# A nanobody against bS20, step by step

Target, the small ribosomal subunit protein bS20 from Chloroflexota: MSSAKSARVSERKRKKNAPLRTRAKSLITKSNRLIDENDIENAEITVSNAVIALDKAAQKGAIHKNNAARRKSRVVNKLNKVKAESQK

Starting binder, a nanobody of 117 residues: QVQLQESGGGLVQPGGSLRLSCAASGSSISDYFMGWYRQAPGKQRELVAAIDDDGGANYADSVKGRFTISRDNAKNTVYLQMNSLKPEDTAVYYCTAAELYSVTIYWGQGTQVTVSS

This is the structural model for those sequences.
């Protein structure tokens, strides 16, 4: 294996995977903001999209599956806690 | 900026099938996460299915194996195929469109699905 070939393959993966990680991170950040603002309607949609983005990133190898599972659990539980408090 | 119009709702017997359509106008849905949500009377709105811009989908546990979300970007339309319908599926179904980096979420007017003998 030459260094030039390995560098090209690594750069293709980086370009492919960076949007997947960034998309997941952006949706998590947006989800947390909406939850903190008690905007449950938009938070529910955004959390749902974040779950899709995390699953896609794990499926494509852009993040580890354990990382994706932890992030999904964290954001879903945060939303559910706020939803339960709002209903009381 | 995006307008969504659902169609395909109606009255159906338990075990029957319906196909919902959501026609979008004003912008292409190619870069949007699309979704279907439902609300039964007196209940909170809940996710049914969502689909990302690349075709990745997520389903509520209550509909997995029975419902299929799909998109046709050339027709600017999203579909929800609903099979093996149950009375519990009775609700108003709403189409949604969300841009990746915008807080704005667009909602359709809703289409009624009633599953009853």
């Amino acid at each position: 294996m030459s260094s030039a070939k390995s560098a090209r393959v690594s750069e293709r993966k980086r370009k492919k995977n960076a949007p997947l990680r960034t998309r997941a991170k952006s949706l998590i950040t947006k989800s947390n903001r909406l939850i903190d603002e008690n905007d449950i309607e938009n938070a529910e949609i955004t959390v749902s999209n974040a779950v899709i983005a995390l699953d896609k990133a794990a499926q494509k190898g852009a993040i580890h599956k354990n990382n994706a599972a932890r992030r999904k659990s964290r954001v879903v539980n945060k939303l559910n806690k706020v939803k339960a408090e709002s209903q009381k | 900026q995006v307008q969504l119009q659902e169609s395909g709702g109606g009255l159906v017997q338990p075990g029957g099938s319906l196909r919902l359509s959501c026609a979008a106008s004003g912008s292409s849905i190619s870069d949007y996460f699309m979704g279907w949500y439902r609300q039964a009377p007196g209940k909170q709105r809940e996710l049914v299915a969502a689909i990302d811009d690349d075709g990745g989908a997520n389903y509520a546990d209550s509909v997995k194996g029975r419902f299929t979300i799909s998109r046709d970007n050339a027709k600017n339309t999203v579909y929800l195929q609903m099979n093996s319908l149950k009375p519990e599926d009775t609700a108003v179904y709403y189409c949604t469109a969300a841009e990746l980096y915008s807080v704005t979420i667009y909602w359709g007017q809703g289409t009624q699905v009633t599953v009853s003998s």

What does the binder face? A largely helical protein that, in the ribosome, sits against RNA. The site mixes greasy residues (the target's L27, I45 and I52) with positive ones (R23, K30 and K56), the acidic E41, and polar S26, N42, S48 and N49.

How does the starting binder meet it? F33, in CDR1, packs against the target's R23, L27 and N49. In CDR2, D52 and D54 form salt bridges with K56, D53 forms one with R23, and D52 and N58 pack against I52. CDR3 covers S26, L27, K30, N42 and I45, while framework residue R45 pairs with E41. Binder residues are numbered straight along the chain, not by an antibody scheme.

How far can the answers be trusted? Structures and outcomes alike are computed, by a model that estimates how well the two proteins bind; nothing here is measured. Each step tests one or more replacements on the parent sequence, meaning the best design so far.

## 1. F33M + V103I

Is the predicted effect of F33M + V103I on affinity positive, negative, or null? Strongly negative, so the parent sequence stays as it is.

What do the two residues do beforehand? F33 packs against the target's R23, L27 and N49, and V103, in CDR3, packs against K30. With both replaced, the model finds no placement it trusts, so the new contacts are unknown. Losing the aromatic ring at 33 may matter, but the pair is tested together and neither replacement can be singled out.

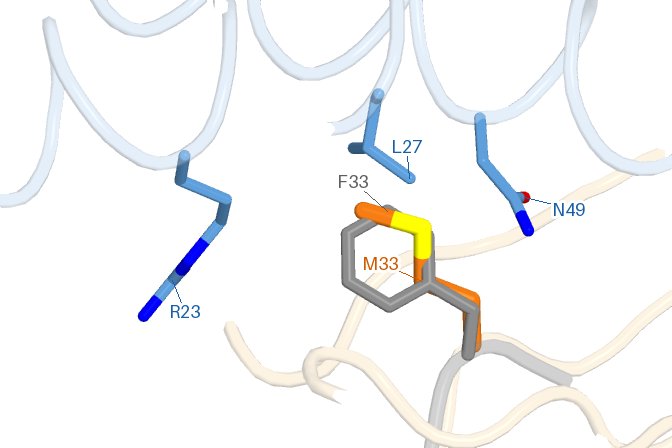
F33M in close-up, with the old side chain gray, the new one orange and the target's R23, L27 and N49 blue. Dashes in these pictures mark polar contacts in a single prediction; the discussion ignores those that don't recur across predictions.

## 2. F33L

Choose one label for F33L, as the model sees it: beneficial, detrimental, or neutral. Detrimental, and the parent sequence is kept.

What changes at the site? This is CDR1 position 33 again, now altered alone. The phenylalanine touches the target's R23, L27 and N49; for leucine, the model offers no reliable pose. Leucine is still greasy but has no ring, so the likely inference is that this spot wants an aromatic side chain and not merely an oily one.

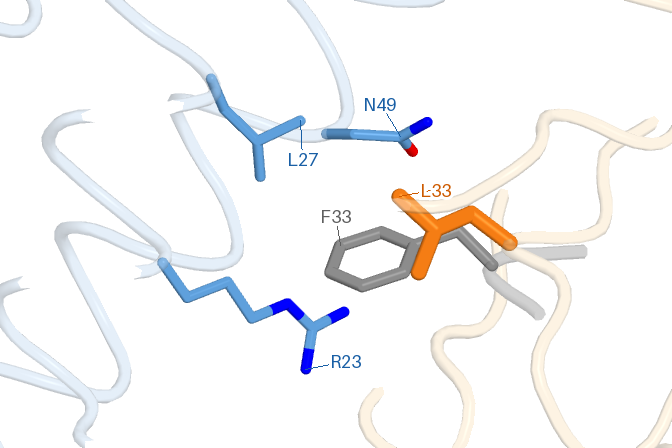
F33L in close-up, with the target's R23, L27 and N49.

## 3. A50W

What does A50W do to predicted binding? It weakens it greatly, and A50 remains in the parent sequence.

What is A50 doing there? It sits at the start of CDR2, where its small side chain only grazes the target's S48, N49 and I52. With tryptophan in its place, the model no longer settles on a dependable arrangement. A plausible reason is size: tryptophan is far bulkier than alanine, and a residue this close to the target may have little room to grow.

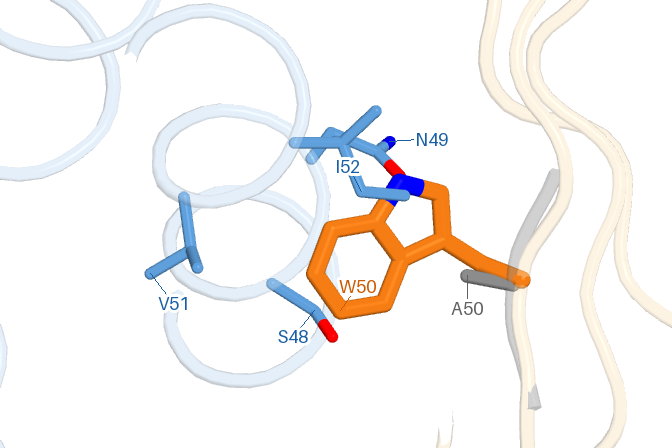
A50W laid onto the earlier design's pose, with the target's S48, N49, V51 and I52.

## 4. A50R

Can you tell me, please, whether predicted binding to the target gets worse or better with the A50R variant? Much worse, most likely, and the parent sequence does not change.

Does a charged side chain fare differently from a ring here? Not in the model. The alanine's light contact with the target's S48, N49 and I52 gives way to an arginine with no trustworthy pose. Arginine is long and positively charged, so bulk is again a reasonable suspect, though its charge could contribute.

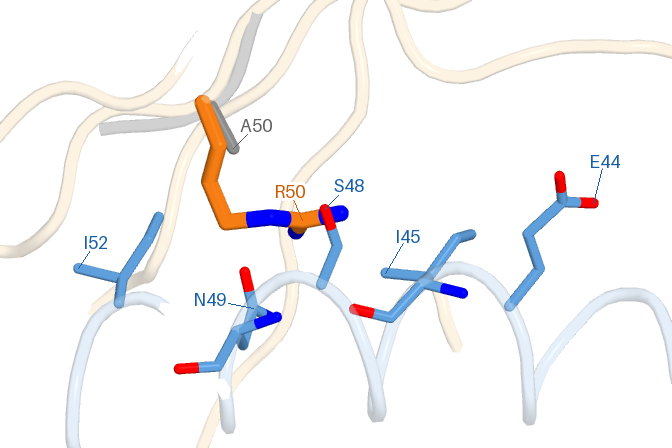
A50R laid onto the earlier design's pose, with the target's E44, I45, S48, N49 and I52.

## 5. N58D

How should the N58D variant be ranked against the parent sequence in predicted binding to the target? Far below it, so N58 stays.

What is at stake? N58 lies at the end of CDR2 and packs against the target's I52. Aspartate is almost the same size as asparagine, yet the model has no confidence in where the variant sits. Since size barely changes, the likelier culprit is the swap of a neutral amide for a negative charge.

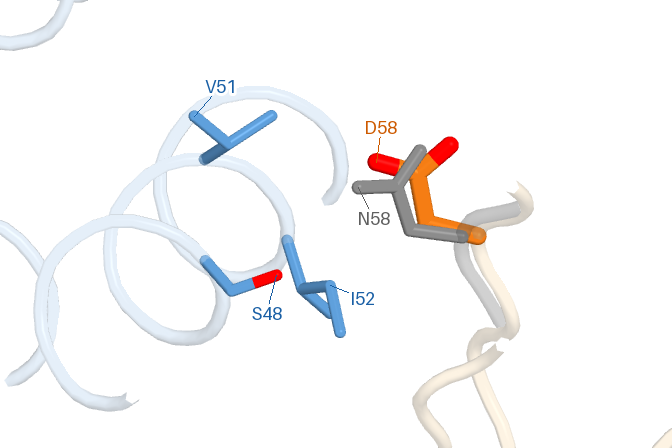
N58D laid onto the earlier design's pose, with the target's S48, V51 and I52.

## 6. G56A + V103Q

I'd be much obliged if you could tell me whether G56A + V103Q improves the predicted affinity of this binder for the target. Yes, it improves, and both replacements enter the parent sequence.

Where does the gain come from? The contacts do not say clearly. In CDR2, A56 grazes the target's I52 and K56 just as G56 does. In CDR3, Q103 touches K30 more lightly than V103 does. Elsewhere, the binder's T96 now packs against I45, while Y101 lets go of S26. As the two replacements arrive together, the credit cannot be divided.

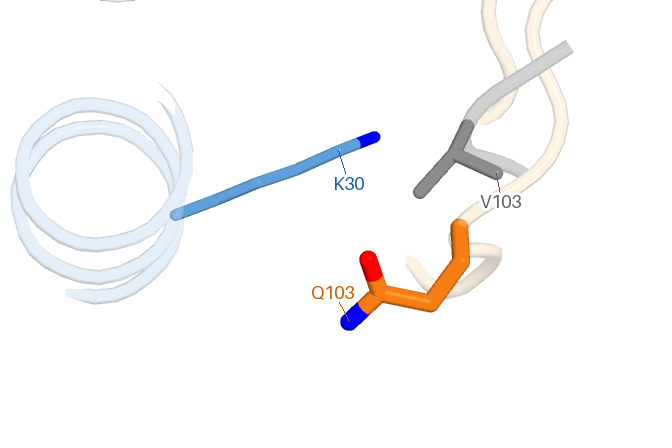
V103Q in close-up, with the target's K30.

## 7. F33V

Is the predicted effect of F33V on affinity positive, negative, or null? Strongly negative, and F33 is retained.

What does valine fail to replace? In the parent sequence, F33 still packs against the target's R23, L27 and N49. Valine is both smaller than phenylalanine and without a ring, and the model cannot place the variant with confidence. The result fits the earlier inference that this pocket of contacts depends on a large aromatic side chain.

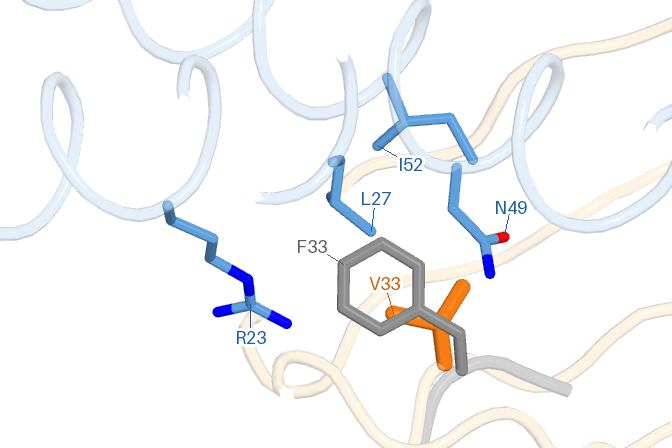
F33V in close-up, with the target's R23, L27, N49 and I52.

## 8. T104N

Choose one label for T104N, as the model sees it: beneficial, detrimental, or neutral. Beneficial, so N104 joins the parent sequence.

How can that be, if residue 104 does not reach the target? Neither T104 nor N104, in CDR3, makes a steady contact. The changes appear at its neighbors: the binder's Q103 now packs against the target's K30, while L100 gives up L27. An indirect effect on the loop is possible, but one contact is gained and one lost, so the contacts do not really explain the result.

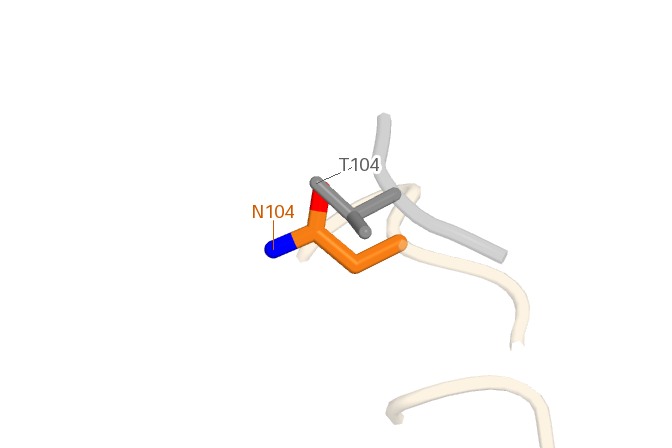
T104N in close-up, with no target residue near enough to be drawn.

## 9. D52E

What does D52E do to predicted binding? It weakens it greatly, and D52 stays in the parent sequence.

Is the negative charge not preserved? It is, and that makes the step instructive. D52, in CDR2, packs against the target's I52 and forms a salt bridge with K56. Glutamate carries the same charge on a longer side chain, yet the model reaches no firm pose. The inference is that length matters here as well as charge.

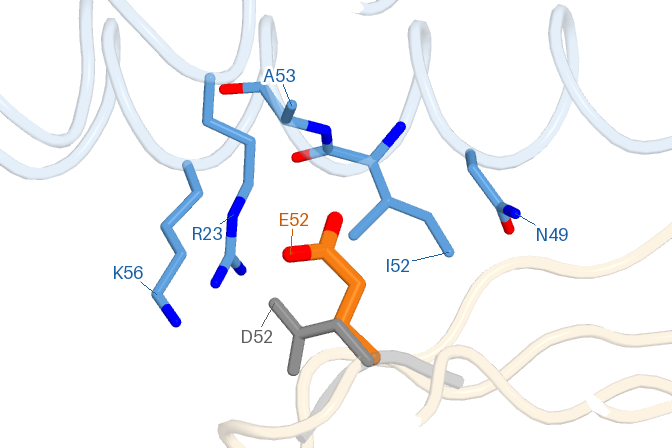
D52E laid onto the earlier design's pose, with the target's R23, N49, I52, A53 and K56.

## 10. A56I + A98I

Can you tell me, please, whether predicted binding to the target gets worse or better with the A56I + A98I variant? Much worse, most likely, and neither replacement is kept.

Do the new side chains reach the target? One does. I98, in CDR3, packs against I45 and T46, where A98 only brushes I45 and N49. I56, in CDR2, loses the slight touch that A56 has on I52. The binder's W107 gains a hydrogen bond to N42, but L47 stops packing against S48 and N58 loses its hydrogen bond to S48. Perhaps added grease does not repay those losses; which isoleucine causes them is unresolved.

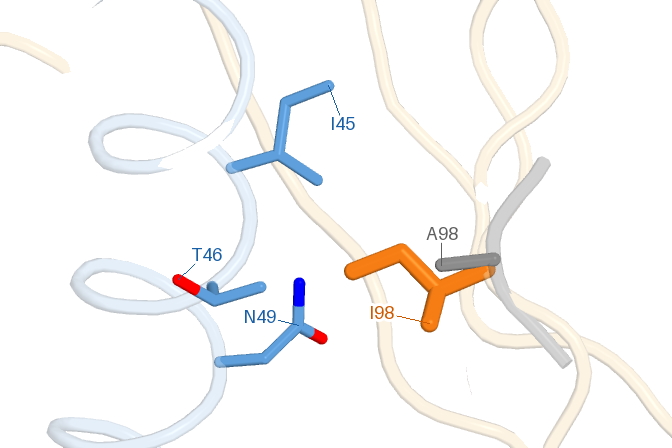
A98I in close-up, with the old binder laid onto the new pose and the target's I45, T46 and N49.

## 11. A98Q

How should the A98Q variant be ranked against the parent sequence in predicted binding to the target? Above it, so Q98 is carried forward.

What does glutamine bring to this CDR3 position? A98 merely brushes the target's I45 and N49. Q98 packs against I45 and T46 and also forms hydrogen bonds to T46 and N49. Around it, the binder's Q44 gains a hydrogen bond to S86 and Q103 packs against S26 and L27, though I105 no longer packs against I45. A side chain that is both long and polar probably suits this mixed patch.

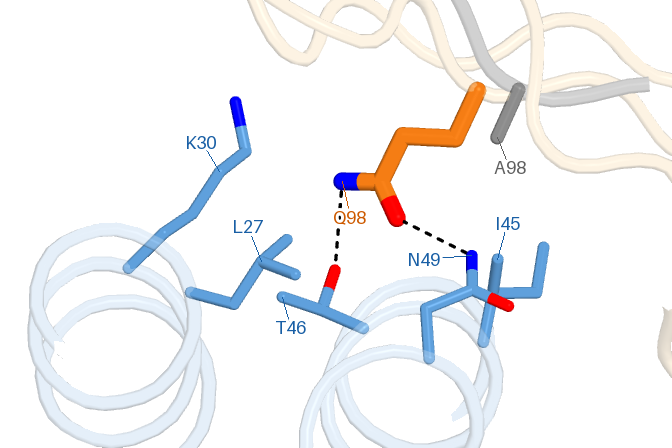
A98Q in close-up, with the target's L27, K30, I45, T46 and N49.

## 12. D54G

I'd be much obliged if you could tell me whether D54G improves the predicted affinity of this binder for the target. No, affinity holds about steady, and the parent sequence keeps D54.

Should losing a salt bridge not hurt? D54, in CDR2, pairs with the target's K56, and G54 leaves only a faint touch there. The binder's Q103 also stops packing against S26. One possible reason for the small effect is that D52 still pairs with K56, making the second negative charge partly redundant.

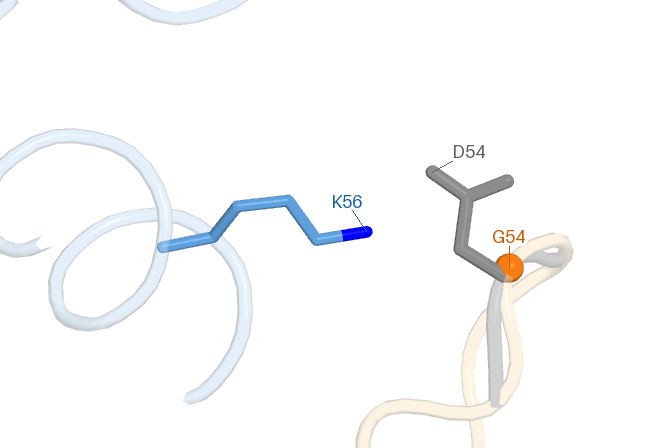
D54G in close-up, with the target's K56.

## 13. N58D

Is the predicted effect of N58D on affinity positive, negative, or null? Negative, so N58 is kept once more.

Why ask again? Because the parent sequence is different now, and this time the model gives a usable pose. N58 forms a hydrogen bond to the target's S48 and packs against I52. D58 keeps the packing but loses the hydrogen bond. That loss, along with the new negative charge, is a reasonable explanation.

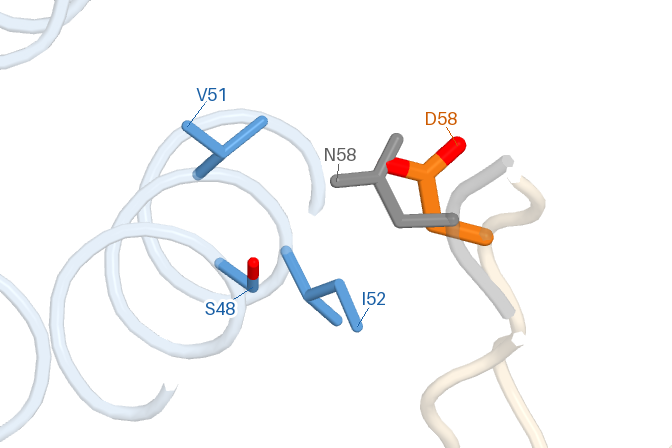
N58D in close-up, with the target's S48, V51 and I52.

## 14. Q98T

Choose one label for Q98T, as the model sees it: beneficial, detrimental, or neutral. Detrimental, and Q98 remains.

What does the shorter side chain give up? T98 keeps a hydrogen bond to the target's N49 but loses the one to T46, together with the packing against I45 and T46. The binder's I105 regains I45, while Y37 loses its hydrogen bond to the backbone of E44. Threonine is polar but short, so it probably cannot cover everything that glutamine does.

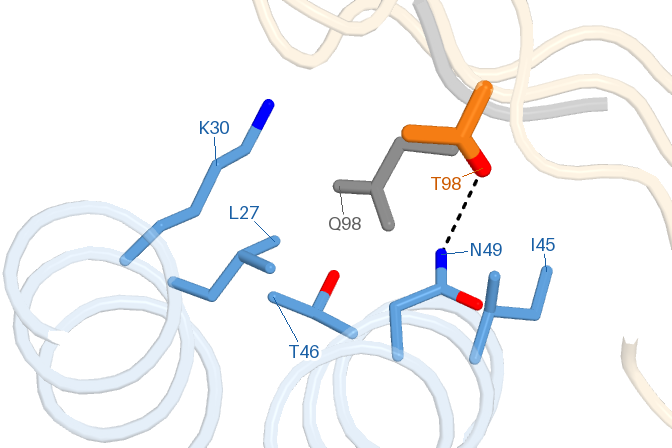
Q98T in close-up, with the target's L27, K30, I45, T46 and N49.

## 15. D53T + N58S

What does D53T + N58S do to predicted binding? It weakens it, and the parent sequence keeps both original residues.

Which contacts go? Both positions are in CDR2. D53 forms a salt bridge with the target's R23, and the uncharged T53 only skims it. S58 still packs against I52 but lacks N58's hydrogen bond to S48. The binder's Q44 also loses S86. The missing charge pair and hydrogen bond both offer plausible reasons, but their shares cannot be separated.

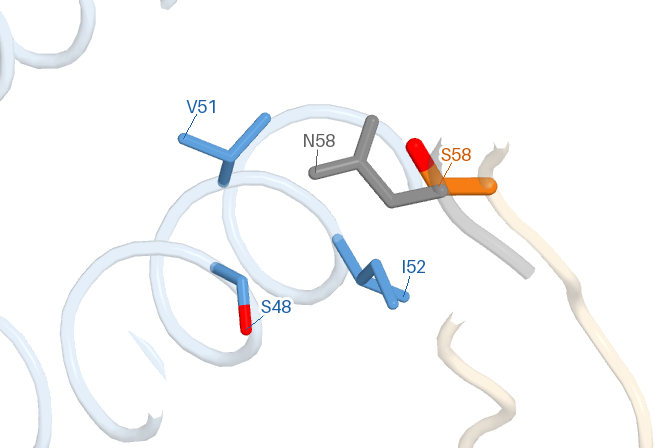
N58S in close-up, with the target's S48, V51 and I52.

## 16. I105K

Can you tell me, please, whether predicted binding to the target gets worse or better with the I105K variant? Much worse, most likely, so I105 stays.

Does lysine find a partner? It does: K105, in CDR3, forms a hydrogen bond to the target's N42, where I105 packs. Nearby, the binder's L47 gains packing against E44 and I45. Y37 moves its hydrogen bond from the backbone of E44 to that of E41 and stops packing against E44, and Q44 loses S86. Perhaps putting a charge where a greasy side chain sits costs more than the new bond returns.

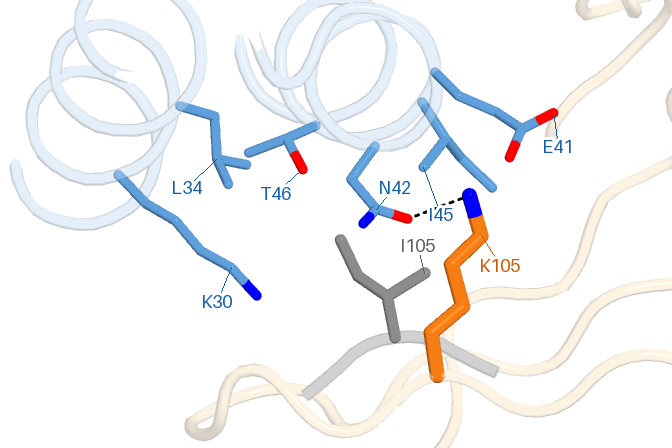
I105K in close-up, with the target's K30, L34, E41, N42, I45 and T46.

## 17. A50E

How should the A50E variant be ranked against the parent sequence in predicted binding to the target? Far below it, and A50 is retained.

Does a negative charge succeed where other side chains do not? Not by this prediction. A50 lightly touches the target's S48, N49 and I52, and the glutamate variant has no pose the model stands behind. Tryptophan, arginine and glutamate differ in charge but are all much larger than alanine, so lack of space is the simplest shared inference.

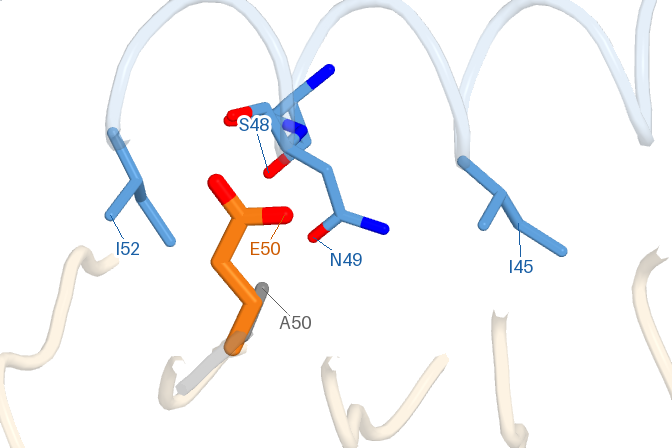
A50E laid onto the earlier design's pose, with the target's I45, S48, N49 and I52.

## 18. S102Y

I'd be much obliged if you could tell me whether S102Y improves the predicted affinity of this binder for the target. No, affinity is about steady, and S102 is left in place.

Does the large ring not add contact? Hardly. S102, in CDR3, has only a slight contact with the target's K30, and Y102 has the same. A side chain that gains no new partner can reasonably be expected to change little.

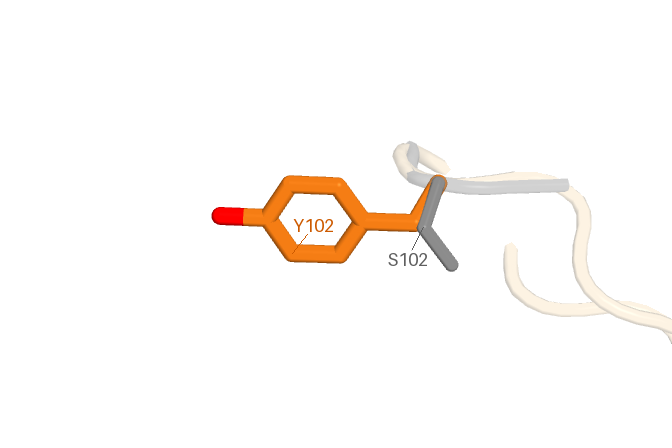
S102Y in close-up, with no target residue near enough to be drawn.

## 19. N58F

Is the predicted effect of N58F on affinity positive, negative, or null? Negative, and the parent sequence keeps N58.

Is more packing not a gain? F58, in CDR2, packs against the target's V51 as well as I52, but it loses the hydrogen bond that N58 makes to S48. Phenylalanine's side chain cannot form such a bond, and the extra greasy contact apparently does not make up for it.

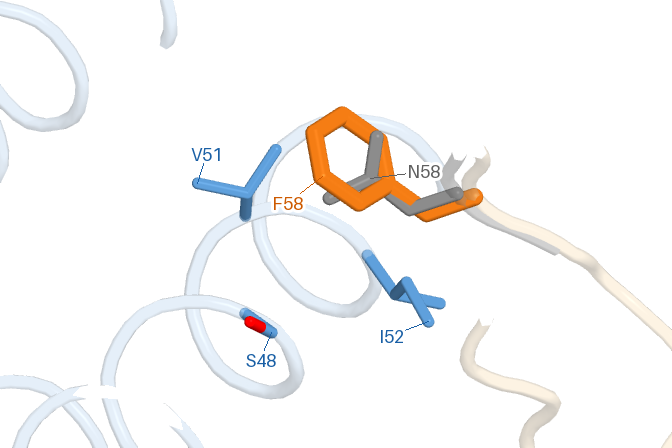
N58F in close-up, with the target's S48, V51 and I52.

## What does this target want from a binder?

Which design is the overall best? The one from step 11, carrying G56A, V103Q, T104N and A98Q, which is predicted to bind far better than the start.

Final binder: QVQLQESGGGLVQPGGSLRLSCAASGSSISDYFMGWYRQAPGKQRELVAAIDDDGAANYADSVKGRFTISRDNAKNTVYLQMNSLKPEDTAVYYCTAQELYSQNIYWGQGTQVTVSS

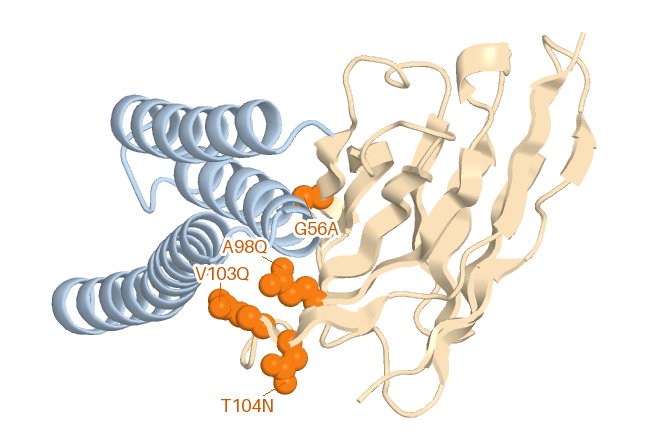
The whole final complex, with the target pale blue, the binder pale orange and the side chains that differ from the start shown as orange spheres.

Which positions carry the interface, and what do they need? The predictions favor phenylalanine at 33, against the target's R23, L27 and N49; leucine and valine each do worse alone, and methionine does worse alongside V103I. They favor a small residue at 50, where every larger one tried is strongly disfavored. At 52 they favor aspartate, whose charge meets K56, over the longer glutamate.

What about polar side chains? Asparagine at 58 looks best, joining S48 while packing against I52; aspartate and phenylalanine each lose that hydrogen bond, as does serine in a paired test. At 98, glutamine is favored for combining reach with hydrogen bonding to T46 and N49. Threonine falls short, and isoleucine fares badly in a pair whose effects cannot be separated.

Where is the advice less certain? D53's salt bridge with R23 seems worth keeping, but its loss is tested only together with N58S. Q103 ends up touching S26, L27 and K30, yet it arrives with G56A, so its own share is unknown. N104 helps without touching the target, for reasons the contacts leave open. D54 and S102 appear tolerant of the one replacement tried at each. R45, paired with E41, and W107, against E41, N42 and I45, look important in the final model but are never tested.

What should be avoided? The predictions advise against bulk at 50, lysine at 105 where isoleucine meets N42, and trading a well-placed hydrogen bond for extra grease at 58. They favor matching each side chain to its patch: an aromatic ring by R23 and L27, acids of the right length facing the positive residues, and polar side chains with reach along S48, N49 and T46.